Biochemist: The target is an exosome protein from Thermocladium, possibly a single domain of it: MRCRIDKIEAEAHVHATEDQGRVVRALMNALGPGFDYEATSAQGHYGNPITIVRAVVDRSNGCPDRVASRLISMLGELDRQLLVLTADDRMEGGRLYLRLNKQAAYLGSMRLDDGGDVVRLIIYFNPGIAWGRDAKSLIGELVGQ

The starting design is a 67-residue minibinder: MSEILEKFKKRLGKKKMSEKDRKLVEEFFERLARNGNLSEKGLEKVAEKFLKWVEEEPEELIKFISR

Predicted complex (target, then binder):
């Protein structure tokens, strides 16, 4: 069976005052069990230290469709409606950009968030699936499952 | 937040639609605003999408928000 999604990239920032384990938990709650992450040191706008925790799900882990479907099923009804409503703002070049509330994710809940301190995901659709599709239709199928 | 909501209600009130439909759209927008996961800029974008949708395909908007 051919995957509809080729890859999912997820990342979150660990600020100096935060526990890395909690941020990793937020990341892993969004992706589900069984994925590794990498931590990389970086600097924020003012040179303050941050750690970037990042995970990649690709076809070597099975079809990434399973991860996306699980995540969507965890969103509340209002968030699923919001996702469809704003689909044009979240899709670019066959990529779906999602932002999830970091604190909620740590607690095991998936909530859309347009703030700056979020769990950030990029979902890469297979080009053959995304070609010629408008964003609302493609996202509507994903949400409707 | 309440300023954005009041502006939206005022602009929506100028559109030709039934009072029942207007209240449904207002209530849905209020739920989005109360949900707390959109910034003011995010809510303004959604308001513009609703106003455009009401003008172009009001029946489809009502079906969408009534699900």
């Amino acid at each position: 069976m051919r995957c509809r999604i080729d890859k999912i990239e997820a990342e979150a920032h660990v600020h100096a005052t935060e526990d890395q384990g909690r941020v990793v938990r937020a990341l892993m709650n969004a992706l589900g069990p069984g994925f590794d992450y990498e931590a990389t040191s970086a600097q924020g706008h003012y040179g303050n230290p941050i750690t970037i925790v990042r995970a990649v799900v690709d076809r070597s882990n099975g079809c990434p469709d399973r991860v996306a479907s699980r995540l969507i099923s965890m969103l509340g009804e209002l968030d699923r409606q919001l996702l469809v409503l704003t689909a044009d703002d979240r899709m670019e070049g066959g990529r779906l950009y999602l932002r999830l509330n970091k604190q909620a994710a740590y607690l095991g809940s998936m909530r859309l968030d347009d703030g700056g301190d979020v769990v950030r995901l990029i979902i890469y659709f297979n080009p053959g699936i995304a070609w010629g599709r408008d964003a609302k239709s493609l996202i509507g199928e994903l949400v409707g499952q | 937040m309440s300023e954005i909501l009041e502006k939206f209600k005022k602009r929506l009130g100028k559109k030709k639609m039934s009072e029942k439909d207007r209240k449904l759209v207002e209530e849905f927008f209020e739920r989005l605003a109360r949900n707390g996961n959109l910034s003011e800029k995010g809510l303004e974008k959604v308001a513009e999408k609703f106003l455009k949708w009401v003008e172009e395909e009001p029946e489809e908007l009502i079906k969408f928000i009534s699900r």

How does it sit?

Structural biologist: All structures and binding changes here are computed predictions, not observations. The binder's Phe28, Leu32, Leu38, Val46, Phe50, Trp53 and Phe64 cover a largely hydrophobic helical patch formed by the target's Leu78, Gln81, Leu82, Val84 and Leu85. A binder loop carrying Asn35, Asn37 and Ser39 hydrogen-bonds to the target's Asp79 and its loop from Arg111 to Asp114. The binder's Lys49 pairs with the target's Asp89. This is our baseline, and every edit is to the binder.

Biochemist: Is arginine 67 to methionine worth pursuing?

Structural biologist: Not for binding, which is predicted to be unchanged. The terminal arginine only grazes the target's Glu77 and Gln81, and methionine grazes just Glu77, so the charge seems to contribute little.

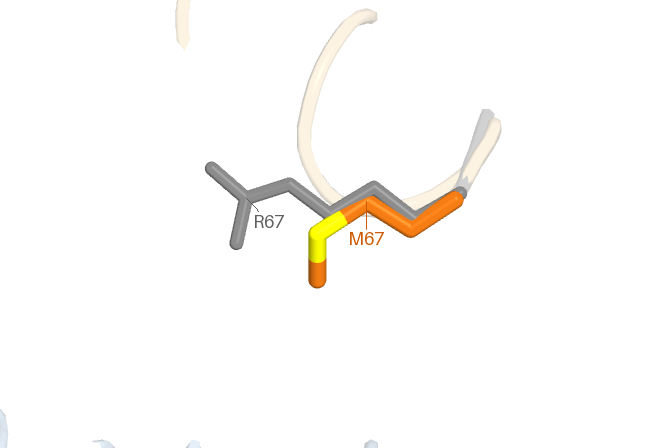
Arginine 67 to methionine, with no target residue near enough to draw; close-ups show old side chains gray, new ones orange and target residues blue. Throughout, dashed lines are the polar contacts of just the one model drawn; a bond that most other predictions lack is treated as absent in the text.

Biochemist: Does glycine 42 to lysine give the target a stronger partner?

Structural biologist: No, an equivalent one in the model, so the baseline stays. Glycine, in helix 3, hardly reaches the target's Asp114. Lysine forms a salt bridge with it but also approaches the target's Arg90, and repulsion may cancel the gain.

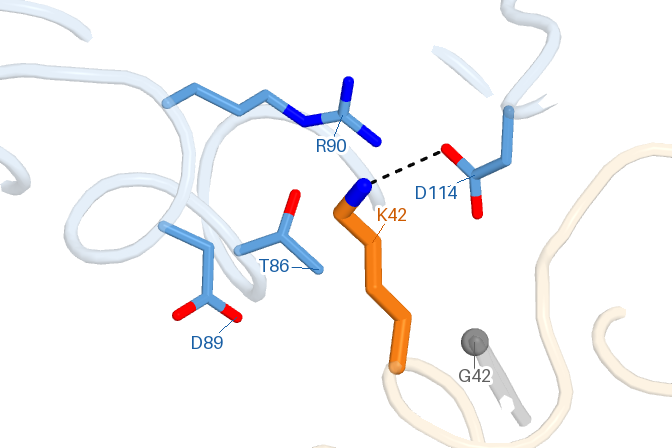
Glycine 42 to lysine, with the target's Thr86, Asp89, Arg90 and Asp114.

Biochemist: Which way does affinity move with arginine 31 to glycine?

Structural biologist: Sharply downward, by prediction, with no reliable placement of the binder. Arginine only brushes the target's Leu78, which hardly explains so large a loss. Glycine's flexibility may destabilize helix 2.

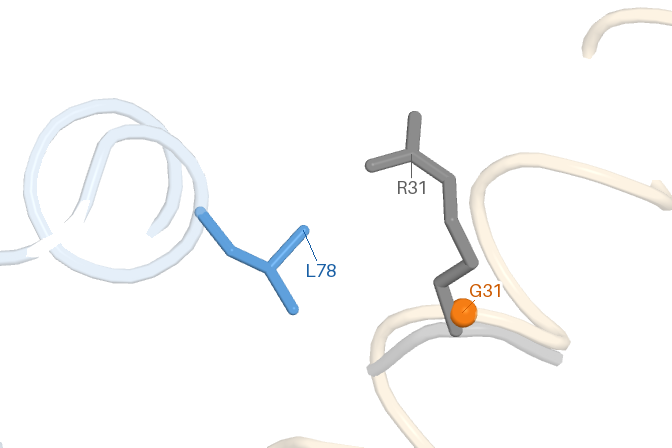
Arginine 31 to glycine, with the target's Leu78.

Biochemist: Is asparagine 35 to lysine predicted to strengthen or weaken binding?

Structural biologist: Neither; it stays about the same. Both loop residues lean on the target's Leu78. Hydrogen bonds to the target's Asp79 and Arg111 give way to a salt bridge with Asp79 and like charges near Arg111, apparently an even trade.

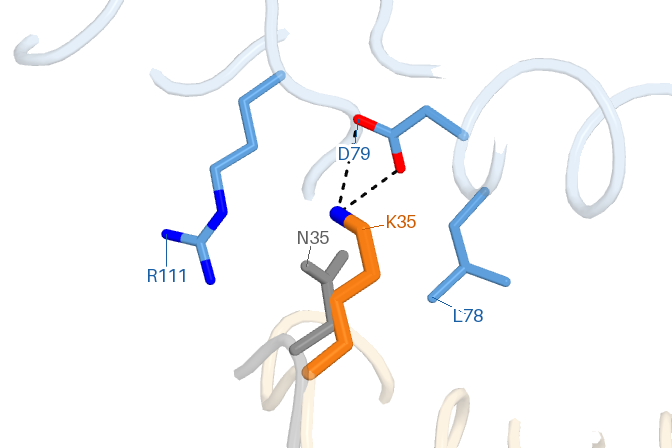
Asparagine 35 to lysine, with the target's Leu78, Asp79 and Arg111.

Biochemist: Is a variant combining leucine 32 to valine and valine 46 to tyrosine worth pursuing?

Structural biologist: No, it is predicted to bind far worse, and its position becomes uncertain. In the baseline, Leu32 rests against the target's Leu78 and Leu82, and Val46 against Leu85. Valine may fall short, or tyrosine may crowd the interface; this variant cannot separate them.

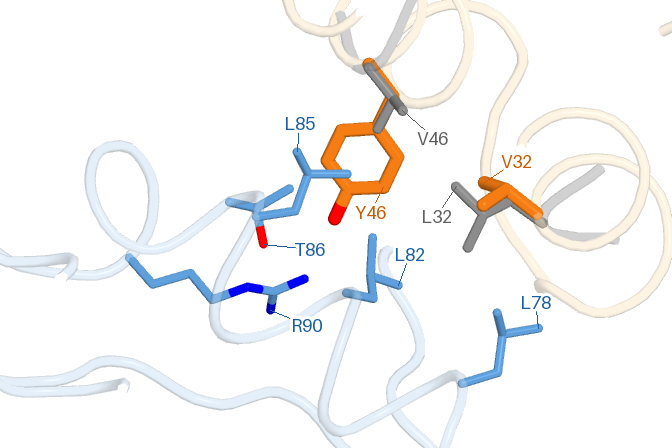
Leucine 32 to valine and valine 46 to tyrosine, laid onto the baseline pose, with the target's Leu78, Leu82, Leu85, Thr86 and Arg90.

Biochemist: Does glycine 36 to aspartate make a stronger partner?

Structural biologist: No, the prediction is a weaker one. Glycine has no lasting target contact, while aspartate forms a salt bridge with the target's Arg111, so the contacts don't explain the loss. Perhaps the loop needs a backbone shape that glycine adopts more easily.

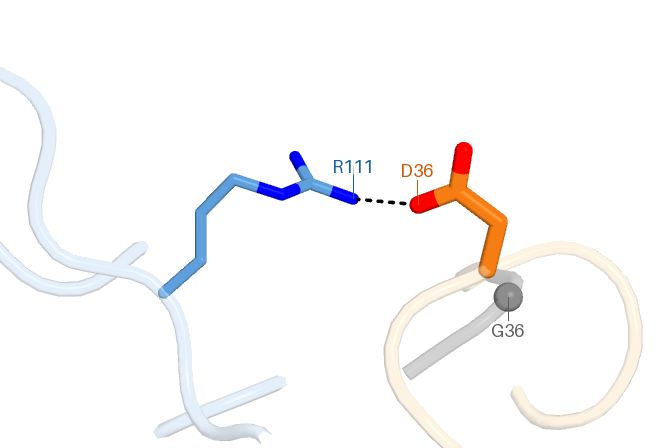
Glycine 36 to aspartate, with the target's Arg111.

Biochemist: Where does affinity go with lysine 49 to arginine?

Structural biologist: Downward, in the model. Arginine keeps the salt bridge to the target's Asp89 and hydrogen-bonds to the backbone of Leu85, but loses lysine's packing against Thr86. The binder's Asn37 also slips off the target's Leu112. The broader tip may fit less well here.

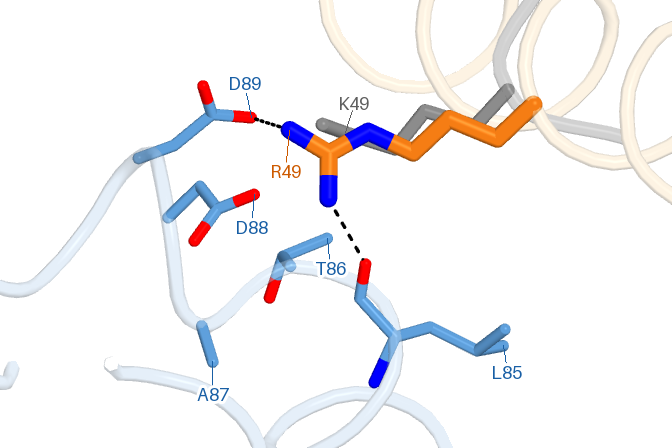
Lysine 49 to arginine, with the target's Leu85, Thr86, Ala87, Asp88 and Asp89.

Biochemist: Should phenylalanine 28 to tyrosine strengthen or weaken binding?

Structural biologist: Neither; predicted binding holds about level. The helix 2 ring still lies against the target's Leu78 and Gln81, and tyrosine adds a hydrogen bond to Gln81. The binder's Leu32 loses touch with the target's Leu82, possibly offsetting that.

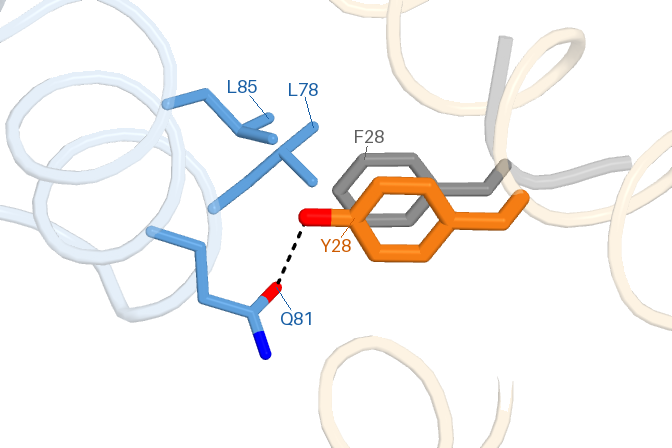
Phenylalanine 28 to tyrosine, with the target's Leu78, Gln81 and Leu85.

Biochemist: Is leucine 32 to glutamate worth following up?

Structural biologist: No, predicted binding is far worse, and the model finds no convincing complex. Leucine nestles against the target's Leu78 and Leu82, where burying a carboxylate would probably be costly.

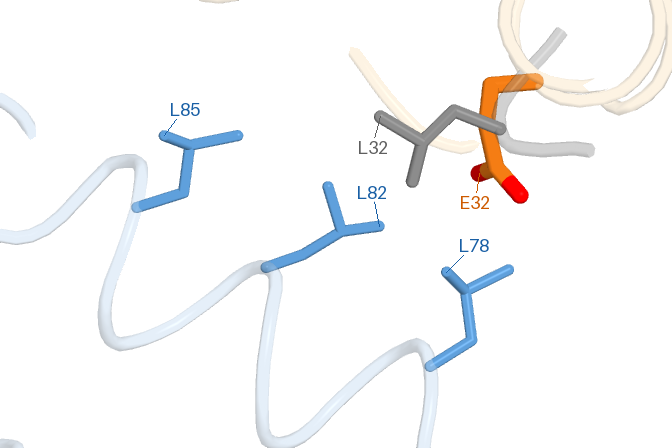
Leucine 32 to glutamate, with the target's Leu78, Leu82 and Leu85.

Biochemist: Does the target get a stronger partner from lysine 49 to tryptophan?

Structural biologist: No, a much weaker one by prediction, with no dependable docking. Tryptophan cannot replace the salt bridge to the target's Asp89 and may be too bulky beside Thr86. Since arginine also loses ground, shape seems to matter along with charge.

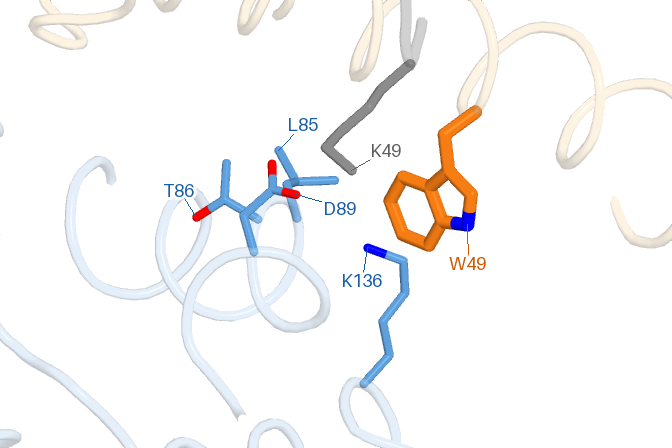
Lysine 49 to tryptophan, with the target's Leu85, Thr86, Asp89 and Lys136.

Biochemist: Which way does leucine 38 to valine move affinity?

Structural biologist: Upward, the model predicts, so this variant becomes the baseline. Both residues contact the target's Leu82. The binder's Ser39 now nestles against the target's Asp114, while its Asn35 loses contact with the target's Leu78 and Arg111, and its Asn37 loses a hydrogen bond to Leu112. The smaller side chain may let the loop settle differently, though these contacts don't clearly explain the gain.

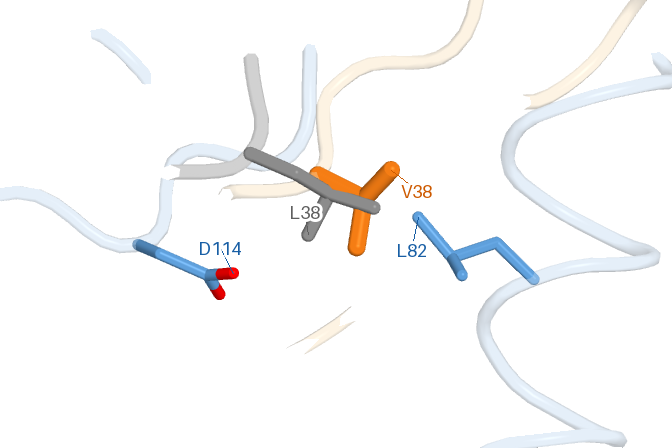
Leucine 38 to valine, with the target's Leu82 and Asp114.

Biochemist: Is glycine 42 to threonine expected to strengthen or weaken binding?

Structural biologist: It is predicted to strengthen it, and joins Val38 in the baseline. Glycine has no persistent contact, whereas threonine hydrogen-bonds to the target's Asp114. The binder's Asn37 shifts from the target's Asp79 and Leu112 toward Asp113 and Asp114, and its Trp53 leaves the target's Lys136. A short, neutral donor plausibly serves Asp114 without bringing lysine's charge near Arg90.

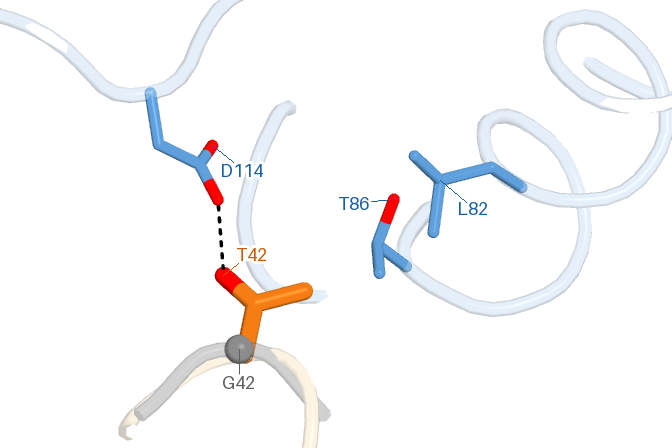
Glycine 42 to threonine, with the target's Leu82, Thr86 and Asp114.

Biochemist: Is phenylalanine 50 to leucine, together with arginine 67 to glutamine, worth pursuing?

Structural biologist: Yes, it is predicted to bind better, and both edits enter the baseline. Leucine keeps the ring's contact with the target's Leu85, while glutamine skims Glu77 and no longer Gln81. The binder's Lys49 regains its salt bridge to the target's Asp89, which had lapsed. Leucine may ease the packing of helix 3, but neither edit can be credited alone.

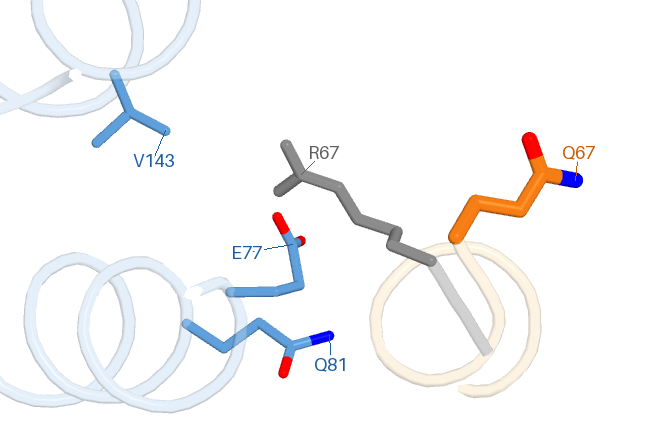
Arginine 67 to glutamine, with the target's Glu77, Gln81 and Val143.

Biochemist: Does arginine 31 to glutamine make a stronger partner?

Structural biologist: No, an equivalent one in the model. Arginine by now rests against the target's Leu78, and glutamine does likewise. Considering the glycine variant too, this position seems to need a helix-friendly side chain more than a charge.

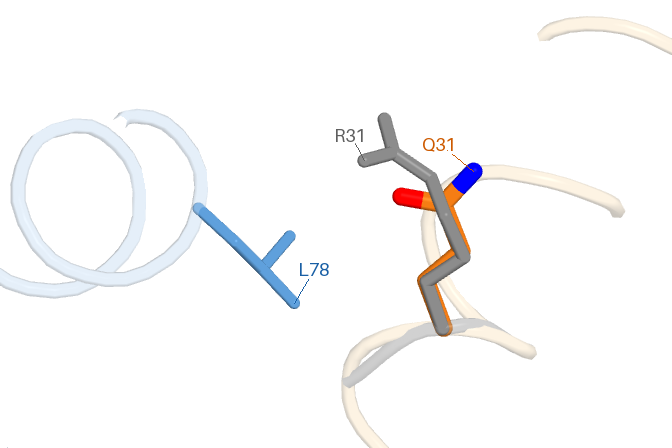
Arginine 31 to glutamine, with the target's Leu78.

Biochemist: Where does serine 39 to glycine take affinity?

Structural biologist: Nowhere; predicted affinity stays put. The side chain's hydrogen bond and packing with the target's Asp114 disappear, but the backbone hydrogen bond remains. With the binder's Thr42 also holding Asp114, serine's hydroxyl may be dispensable.

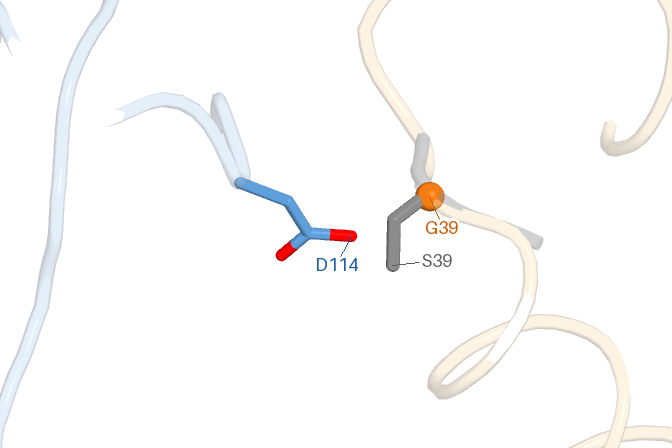
Serine 39 to glycine, with the target's Asp114.

Biochemist: Should phenylalanine 28 to tyrosine, combined with phenylalanine 64 to arginine, strengthen or weaken binding?

Structural biologist: It is predicted to weaken it greatly, leaving the binding mode unresolved. In the baseline, Phe28 covers the target's Leu78, Gln81 and Leu85, and Phe64, in helix 4, covers Gln81, Val84 and Leu85. Tyrosine alone is tolerated on the starting design, so suspicion falls on arginine's charge at this greasy patch, though that edit is not isolated.

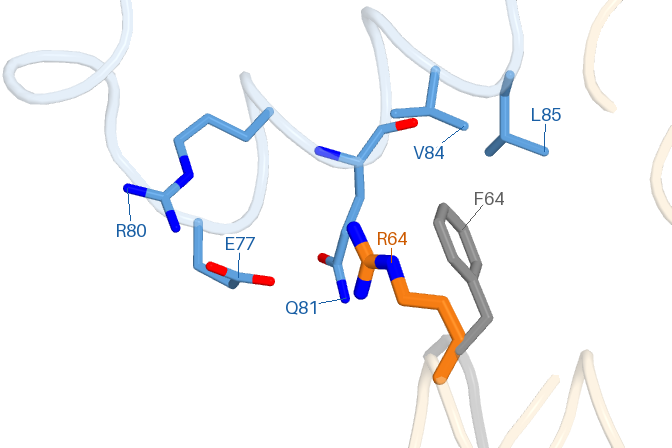
Phenylalanine 64 to arginine, laid onto the baseline pose, with the target's Glu77, Arg80, Gln81, Val84 and Leu85.

Biochemist: Is lysine 10 to arginine worth pursuing?

Structural biologist: Not for binding; the model shows no real change. This helix 1 position stays out of regular contact with the target with either side chain.

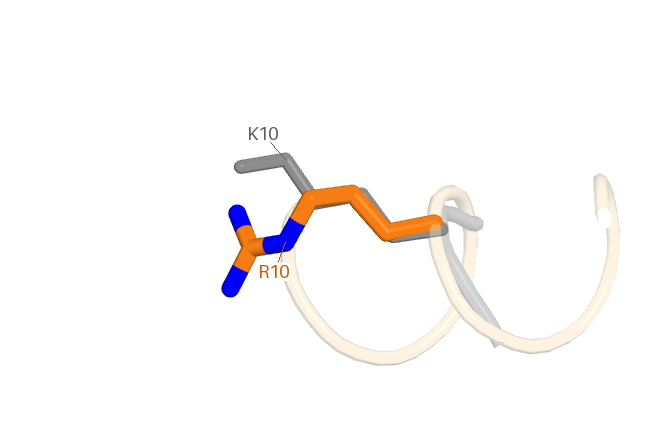
Lysine 10 to arginine, with no target residue near enough to draw.

Biochemist: Which design comes out best?

Structural biologist: The one carrying leucine 38 to valine, glycine 42 to threonine, phenylalanine 50 to leucine and arginine 67 to glutamine. It is predicted to bind far better than the start, through a confidently modelled interface.

Its sequence is: MSEILEKFKKRLGKKKMSEKDRKLVEEFFERLARNGNVSEKTLEKVAEKLLKWVEEEPEELIKFISQ

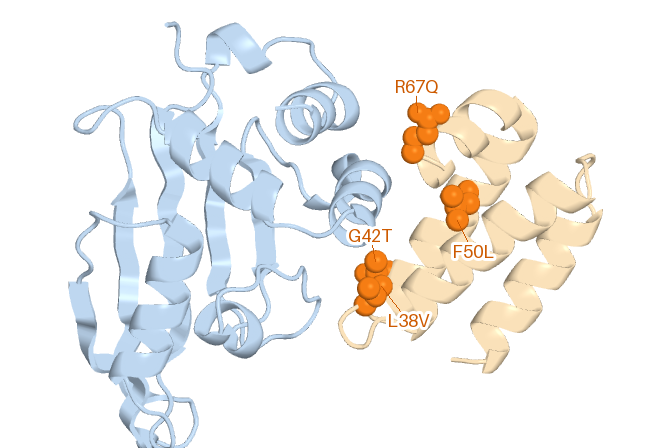
The final complex, target pale blue and binder pale orange, with side chains that differ from the start as orange spheres.

Biochemist: What does this target want from a binder?

Structural biologist: The predictions favor hydrophobic cover for the target's Leu78, Gln81, Leu82, Val84 and Leu85, supplied by the binder's Phe28, Leu32, Leu50, Trp53 and Phe64. Around that patch they favor lysine at binder position 49 for the target's Asp89, threonine at 42 for Asp114, and the smaller valine at 38. The backbone of the binder's Asn37 and Ser39 also grips Asp114.

They disfavor glycine at binder position 31, aspartate for glycine at 36, bulkier replacements at 49, and charge on the hydrophobic patch, at 32 and probably 64. An added salt bridge is not enough by itself: those from positions 35, 36 and 42 bring no predicted gain, and each target partner involved either is an arginine beside the loop or has one close by.